Side-chain replacements in a nanobody designed against wheat peroxisome biogenesis protein 22

The target was peroxisome biogenesis protein 22 from Triticum, or possibly one domain of it, and the binder was a 122-residue nanobody.

Target sequence: MWEELFQVTCRLLGVILEETTPEELQNHVTVKPSVLEVLLEIAKICDVYLMEHVLDDESEEKVLSALSEAGLFTSGGLVREKVLFCSTEIGRTSFVRQLEPDWHIDSSPEIVHQLSVRLKRAVAW

Starting nanobody: QVQLQESGGGLVQAGGSLRLSCAKSGRGPTFSSMGWFRQAPGKEREFVAAIRWDDDSTNYADSVKGRFTILRDKGMNTAYLQMNSLEPEDTAVYYCAATYRLRLTESYVHFWGQGTQVTVSS

The predicted pose of the binder on its target:
Amino acid sequence: MWEELFQVTCRLLGVILEETTPEELQNHVTVKPSVLEVLLEIAKICDVYLMEHVLDDESEEKVLSALSEAGLFTSGGLVREKVLFCSTEIGRTSFVRQLEPDWHIDSSPEIVHQLSVRLKRAVAW
Amino acid sequence: QVQLQESGGGLVQAGGSLRLSCAKSGRGPTFSSMGWFRQAPGKEREFVAAIRWDDDSTNYADSVKGRFTILRDKGMNTAYLQMNSLEPEDTAVYYCAATYRLRLTESYVHFWGQGTQVTVSS
């Protein structure tokens, strides 16, 4: 149903979340409210996937709880199965390559560079 | 439109072996975890085994440790469950399951297969 939409993939750390390392997610998760608001507007017209490397199950639950409390799943566009988790950074970039999105947003300039040779557009935040 | 298709179920004598396969079809990234649950008649569905795609770590229910092995094929988006030393208590419908979460728990399953019957006779 959504296969014809413009597809966007977005990293959590350093983009949607204040935290910049997976280790920080073991302790706390802080959503940037203004960034999430923009993401929700994009999700109304684009097919959006979120993704992140986490160190343990507890971090994963903290992230999902924080996103839920911030309103990510309440209406329009984004469902929990479009938030993708992996245990390595390579796993995160593999999600992007397999999805072949129209745009990818990431906080790592190196990852943006690596992906830009294969994607329509990768943008560093 | 992602679908999971199990195969390999059937009837086997106690002490025998079976190998289940679960193949992904449709578009989407490789799952973070794939595995199996099973449901015996009159019982709740229970976790059996899971494998994580990016580092191949595995997890097994205590009742199957040492007897079952979960494997995957990198080129096929397929998971396998090798079931050895089968006991009548292993008789169940086996369901393939997949998720984009790190752990394969029933509440986190994003996609289920249709199920395949495994029957172990004494």
């Amino acid at each position: 149903m959504w296969e014809e939409l413009f597809q966007v993939t977005c990293r959590l750390l350093g983009v949607i979340l204040e935290e910049t390392t997976p280790e920080e997610l073991q302790n706390h998760v802080t959503v940037k409210p203004s960034v999430l608001e923009v993401l929700l507007e994009i999700a109304k017209i684009c097919d959006v996937y979120l993704m992140e490397h986490v160190l343990d199950d507890e971090s994963e639950e903290k992230v999902l709880s924080a996103l839920s409390e911030a309103g990510l799943f309440t209406s329009g566009g984004l469902v929990r199965e479009k938030v993708l988790f992996c245990s390595t950074e390579i796993g995160r970039t593999s999600f992007v390559r397999q999805l072949e999105p129209d745009w990818h947003i990431d906080s790592s300039p190196e990852i943006v560079h690596q992906l830009s040779v294969r994607l329509k557009r990768a943008v560093a935040w | 439109q992602v679908q999971l298709q199990e195969s390999g179920g059937g009837l086997v004598q106690a002490g025998g072996s079976l190998r289940l396969s679960c193949a992904k079809s449709g578009r989407g990234p490789t799952f973070s975890s794939m595995g199996w649950f099973r449901q015996a008649p009159g019982k709740e569905r229970e976790f059996v085994a899971a494998i994580r795609w990016d580092d191949d770590s595995t997890n097994y229910a205590d009742s199957v440790k040492g007897r079952f092995t979960i494997l995957r094929d990198k080129g096929m988006n397929t998971a396998y469950l090798q079931m050895n030393s089968l006991e009548p208590e292993d008789t169940a419908v086996y369901y393939c399951a997949a998720t984009y979460r790190l752990r394969l728990t029933e509440s986190y399953v994003h996609f289920w297969g249709q199920g395949t019957q495994v029957t172990v006779s004494s």

The site centred on a target strand running from Val83 to Cys86, followed by a loop bearing Ser87 and Thr88. One neighbouring helix presented the acidic Asp57, Glu60 and Glu61, and another presented Phe95, Gln98 and Leu99. Residues were numbered sequentially along each chain, without an antibody numbering scheme.

All structures were computed, and every outcome came from comparing modelled interfaces rather than from measurement. Each replacement was made in the best design so far, termed the incumbent.

1. With P29S in CDR1, the binder was predicted to underperform the incumbent, then the starting design. The binder's Pro29 had packed against Leu99 on a target helix, whereas the serine variant could not be placed with confidence. Serine is polar and lacks the ring that restrains the backbone, so a loss of nonpolar contact or of loop rigidity may have been responsible.

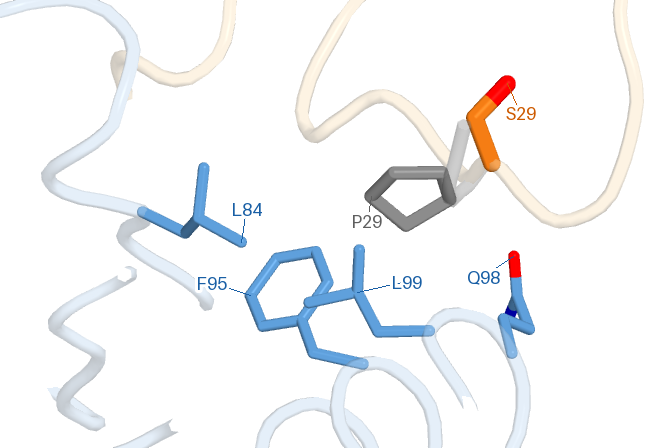
P29S laid onto the earlier design's pose near target Leu84, Phe95, Gln98 and Leu99, with the old side chain in gray, the new in orange and target residues in blue. Here and below, any dashes link polar atoms that lie close in one sampled model; the description keeps to bonds found in a majority of the models.

2. For Y100K in CDR3, predicted affinity was severely compromised. The binder's Tyr100 had packed on target Leu84 while its backbone hydrogen-bonded to that of Phe85. No reliable pose emerged with lysine. Although lysine can make the same backbone bond, its flexible, charged side chain was probably a poor substitute for an aromatic ring on this nonpolar surface.

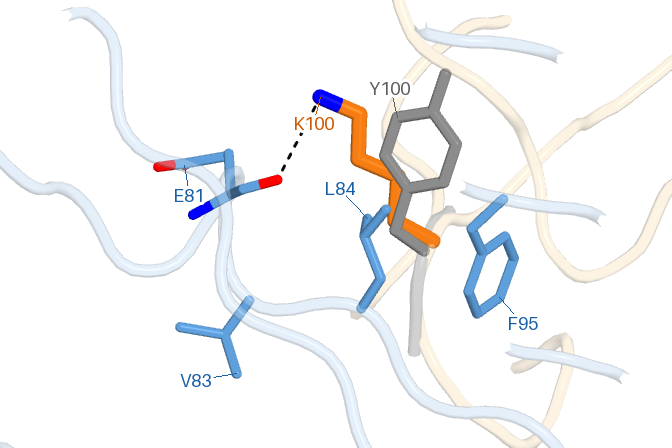
Y100K beside target Glu81, Val83, Leu84 and Phe95.

3. The L102H variant was predicted to bind more loosely than the incumbent. Leu102, in CDR3, had lain against the target's Val54, Glu60, Phe85, Cys86 and Ser87, with a backbone hydrogen bond to Glu60. The histidine variant's position on the target was uncertain. A flat, polar ring presumably suited this partly hydrophobic niche less well than an aliphatic side chain.

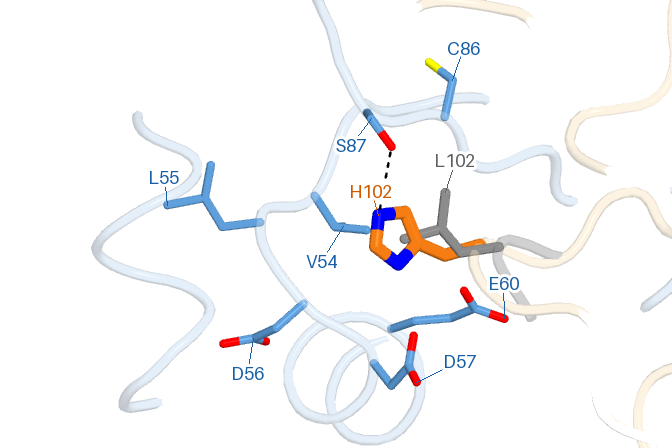
L102H among target Val54, Asp56, Glu60, Cys86 and Ser87.

4. The affinity of the S32V variant was estimated to be close to that of the incumbent. Ser32 in CDR1 had hydrogen-bonded to the backbone of target Phe85. Valine gave up that bond but packed on Phe85 and Phe95, and the binder's Trp53 also came to rest on Phe95. The new packing appeared to offset the lost polar contact, and serine was retained.

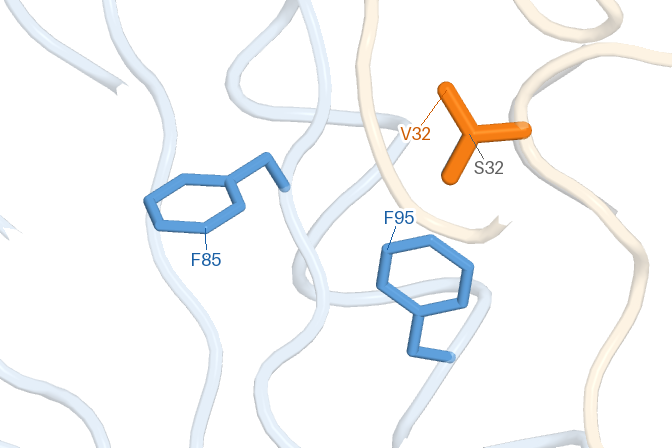
S32V beside target Phe85 and Phe95.

5. After L102I, the modelled interface was plausibly more stable, and this variant became the incumbent. Isoleucine preserved leucine's packing on target Val54, Phe85 and Cys86, as well as the backbone bond to Glu60. It exchanged packing on Glu60 and Ser87 for contact with Asp56, while the binder's Asp54 gained packing on Thr88. Since the two side chains are equal in size and similarly hydrophobic, the benefit probably came from shape, with branching nearer the backbone fitting the niche better.

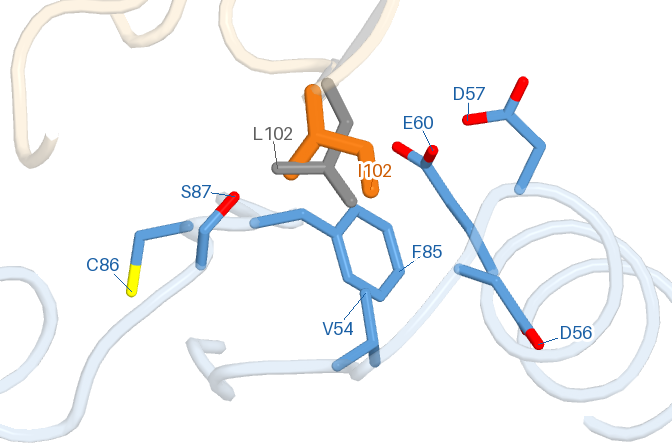
L102I among target Val54, Asp56, Glu60, Phe85, Cys86 and Ser87.

6. Carrying Y100I, the binder was predicted to fall far short of the incumbent. Tyrosine had provided packing on target Leu84 and backbone pairing with Phe85, but isoleucine yielded no dependable model of the complex. Taken with the lysine result, this suggested that hydrophobicity alone was insufficient and that the position needed the reach or broad face of the aromatic ring.

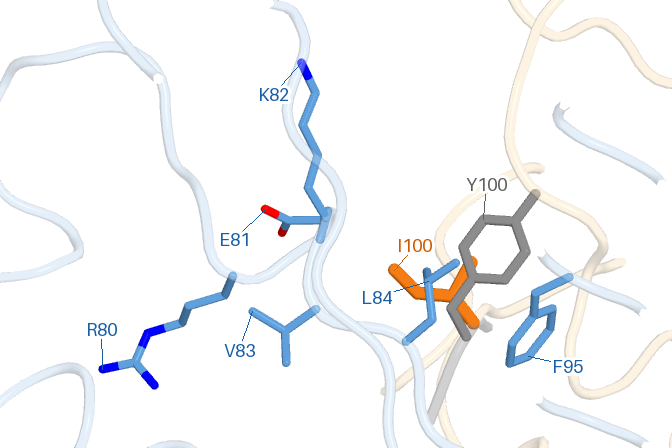
Y100I near target Glu81, Val83, Leu84 and Phe95.

7. Y108W in CDR3 sharply reduced the expected affinity. The binder's Tyr108 had formed a hydrogen bond to Glu61 on the target's acidic helix, and the tryptophan variant found no convincing pose. Tryptophan remains aromatic but is bulkier and lacks the hydroxyl group, so it may have been unable to present a donor in the same place.

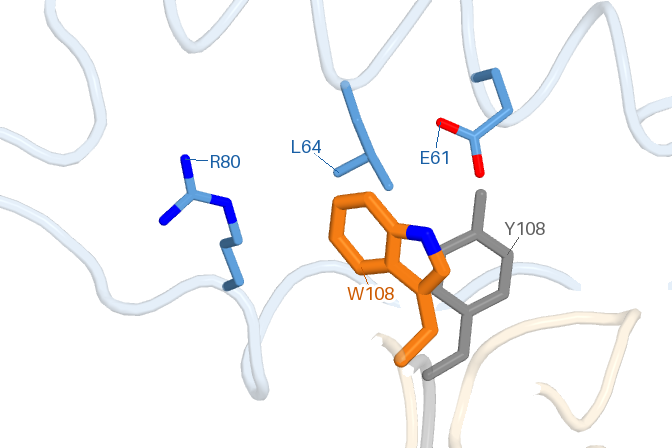
Y108W near target Glu61, Leu64 and Arg80.

8. D54R in CDR2 gave a binder expected to be much looser than the incumbent. The binder's Asp54 had packed against target Ser87 and Thr88, hydrogen-bonding to the backbone of both and to the Thr88 side chain. With arginine, the binding arrangement was unresolved. A short carboxylate is well suited to accepting bonds from backbone amides and hydroxyls, a role that a long, positively charged donor would be unlikely to fill.

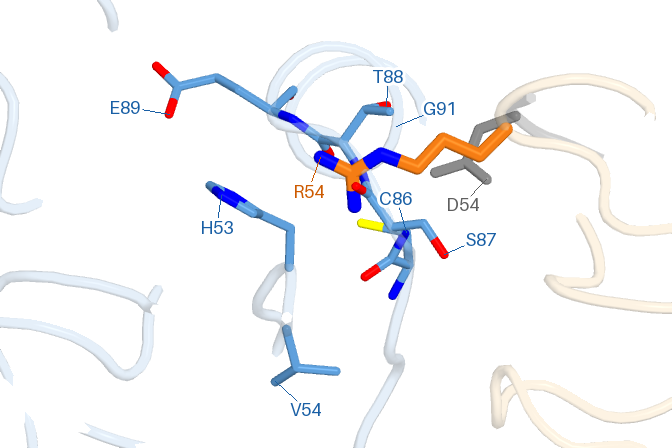
D54R laid onto the earlier design's pose beside target Ser87, Thr88, Glu89 and Gly91.

9. When Y100K was made in the Ile102 background, affinity was estimated to be far lower than the incumbent's. Tyrosine's contacts with target Leu84 and Phe85 again gave way to an uncertain pose. Isoleucine two positions along evidently did not compensate for removal of the ring.

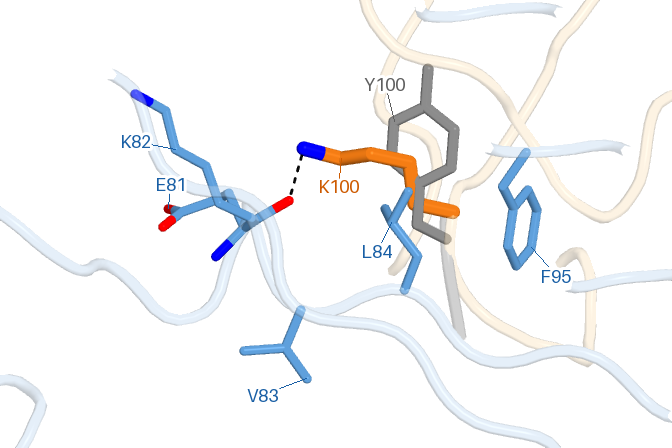
Y100K near target Glu81, Lys82, Val83, Leu84 and Phe95.

10. The interface after I102E was predicted to be much less stable. Ile102 had packed on target Val54, Asp56, Phe85 and Cys86, with its backbone bonded to Glu60, and the glutamate variant could not be positioned reliably. The replacement would have put a negative charge against nonpolar side chains and close to two acidic ones, plausibly incurring both desolvation and repulsion.

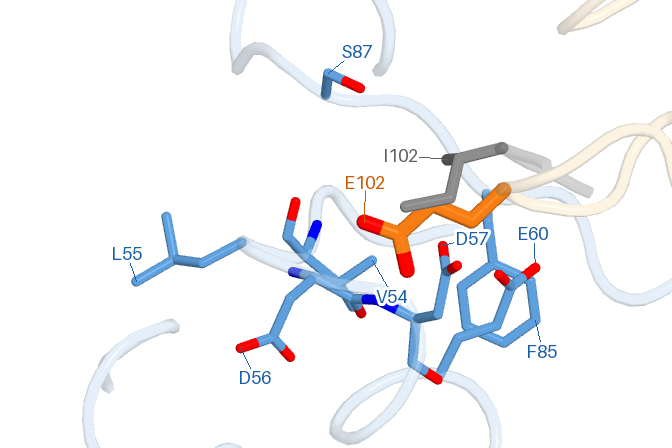
I102E laid onto the earlier design's pose among target Val54, Asp56, Asp57, Glu60 and Phe85.

11. With T105R in CDR3, the binder was predicted to outperform the incumbent by a wide margin, and the replacement was carried forward. Thr105 had made no consistent contact, whereas arginine formed a salt bridge with target Asp57, and the binder's Ile102 gained packing on Ser87. The binder's Arg103 lost its own bridge to Asp57, and Tyr108 left Glu61 to engage Asp57 instead. The long cationic side chain thus seemed to recruit an idle position and favourably rearrange the contacts along the acidic helix.

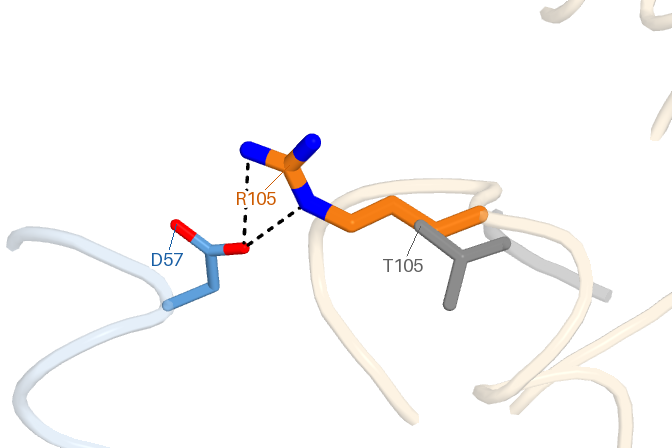
T105R beside target Asp57.

12. For Y108R, computed affinity was heavily compromised. The binder's Tyr108 had by then both packed on and hydrogen-bonded to target Asp57. Arginine formed salt bridges with Asp57 and Glu61, while the binder's Pro29 lost its packing on Gln98. These contacts did not readily explain so large a decline. Together with the tryptophan result, it suggested a need for tyrosine's particular combination of ring and hydroxyl.

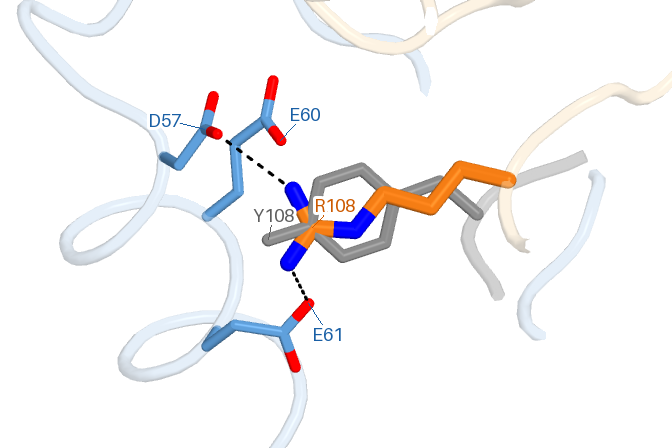
Y108R facing target Asp57, Glu60 and Glu61.

13. The R103K variant was likely on a par with the incumbent in predicted binding. Arg103 in CDR3 had only packed against target Asp57, and lysine kept that contact while adding a salt bridge. With the binder's Arg105 already paired to the same carboxylate, a second bridge perhaps had little to offer. Arginine was retained.

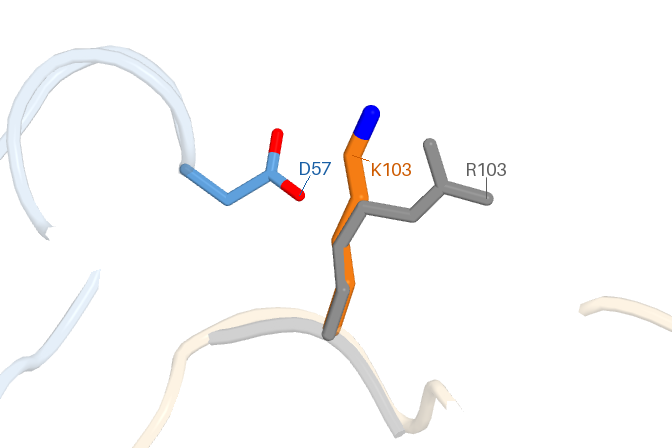
R103K beside target Asp57.

14. When P29S was made in the design bearing Ile102 and Arg105, its affinity was estimated to be far below the incumbent's. Proline had packed on target Phe95, Gln98 and Leu99, but serine merely grazed Tyr49 and Leu99. The binder's Thr30 lost its backbone bond to Gln98, though it gained packing there, and Tyr108 lost its hydrogen bond to Asp57 as Arg103 regained a salt bridge. The pattern suggested that proline both covered the helix and held the adjacent backbone in position.

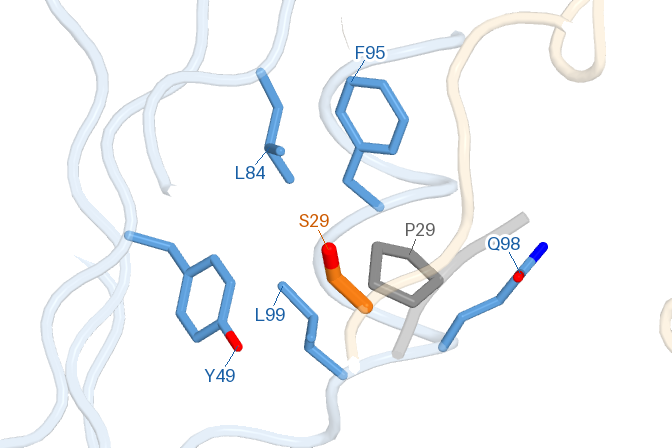
P29S near target Tyr49, Phe95, Gln98 and Leu99.

15. After F31P in CDR1, the computed interface was plausibly more stable, and the variant became the incumbent. Neither phenylalanine nor proline made steady contact with the target, and the only change noted elsewhere was that the binder's Arg101 ceased to pack on target Leu64. The contacts therefore did not account for the gain. Proline may have stiffened the loop between the binder's Thr30 and Ser32, both of which bonded to the target.

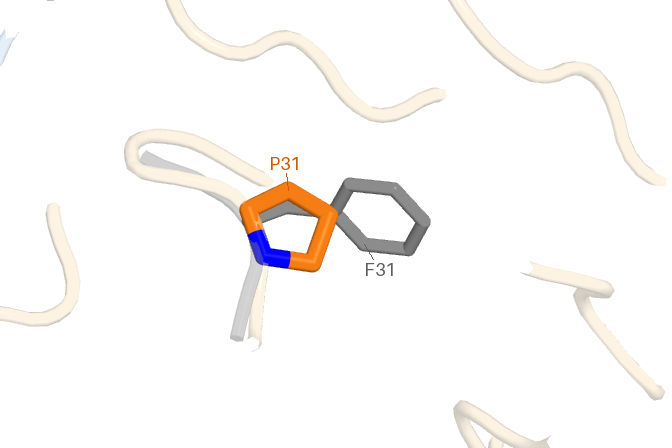
F31P, with no target residue close enough to be drawn.

16. Bearing R101A in CDR3, the binder was predicted to underperform the incumbent severely. Arg101 had packed on target Glu60 and Phe85 and formed salt bridges with both Glu60 and Glu61, whereas alanine scarcely reached Glu60. The binder's Tyr108 also lost its hold on Asp57, although Arg103 recovered its bridge to that residue. Arginine probably served twice over, supplying packing through its long side chain and charge pairing through its tip.

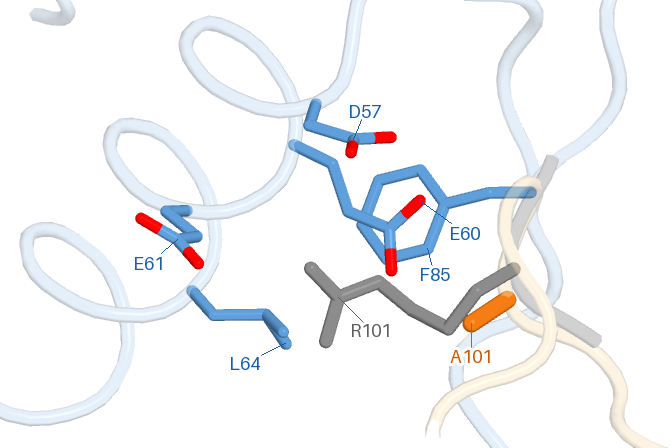
R101A near target Asp57, Glu60, Glu61, Leu64 and Phe85.

17. I102E, made in the design now carrying Pro31 and Arg105, greatly lowered predicted affinity. Isoleucine had contacted target Val54, Asp56, Glu60, Phe85 and Cys86, and glutamate once more left the complex without a trustworthy pose. The intervening gains apparently could not offset a carboxylate in a nonpolar niche rimmed by acidic residues.

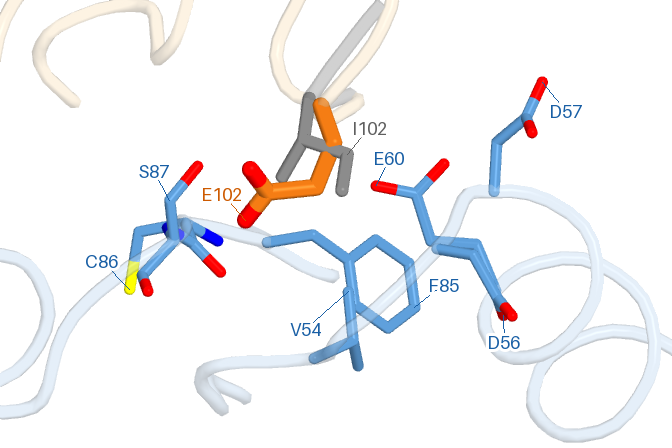
I102E laid onto the earlier design's pose among target Val54, Asp56, Glu60, Phe85 and Cys86.

The best design overall combined L102I, T105R and F31P. It had a confidently modelled interface and was predicted to bind far better than the starting nanobody.

Final nanobody: QVQLQESGGGLVQAGGSLRLSCAKSGRGPTPSSMGWFRQAPGKEREFVAAIRWDDDSTNYADSVKGRFTILRDKGMNTAYLQMNSLEPEDTAVYYCAATYRIRLRESYVHFWGQGTQVTVSS

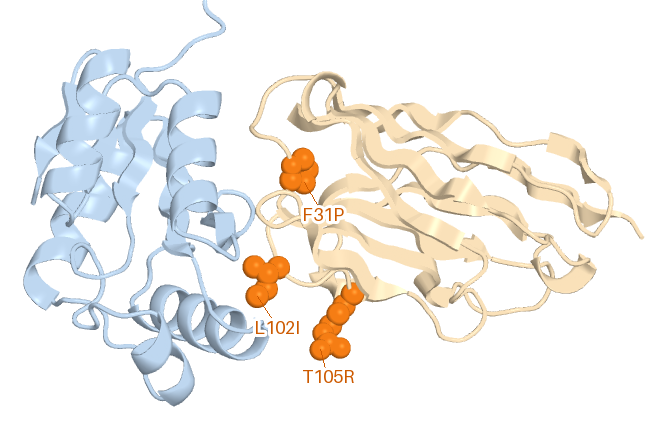
The whole final complex, with the target in pale blue, the binder in pale orange and the side chains that differ from the start as orange spheres.

Taken together, the predictions favoured a binder that matched each part of the site with a distinct chemistry. Around the target's strand, they favoured Tyr100, which covered Leu84 and Phe95 and paired with the Phe85 backbone, and an aliphatic residue at binder position 102, with isoleucine ahead of leucine. The target's acidic helix called for Arg101 against Glu60 and Glu61, and for Arg105 and Tyr108 against Asp57. Its Ser87–Thr88 loop suited the short acceptor Asp54, and the helix bearing Leu99 suited Pro29. Proline was also preferred at binder position 31, probably for an indirect reason, while position 32 accepted serine or valine and position 103 accepted arginine or lysine.

The predictions disfavoured polar or acidic side chains at position 102, lysine or isoleucine at 100, serine at 29, truncation at 101, arginine at 54, and tryptophan or arginine at 108. They gave no support to adding positive charge indiscriminately: a new salt bridge was favoured when it came from a previously idle position, but not when it displaced a tyrosine already engaged with the target.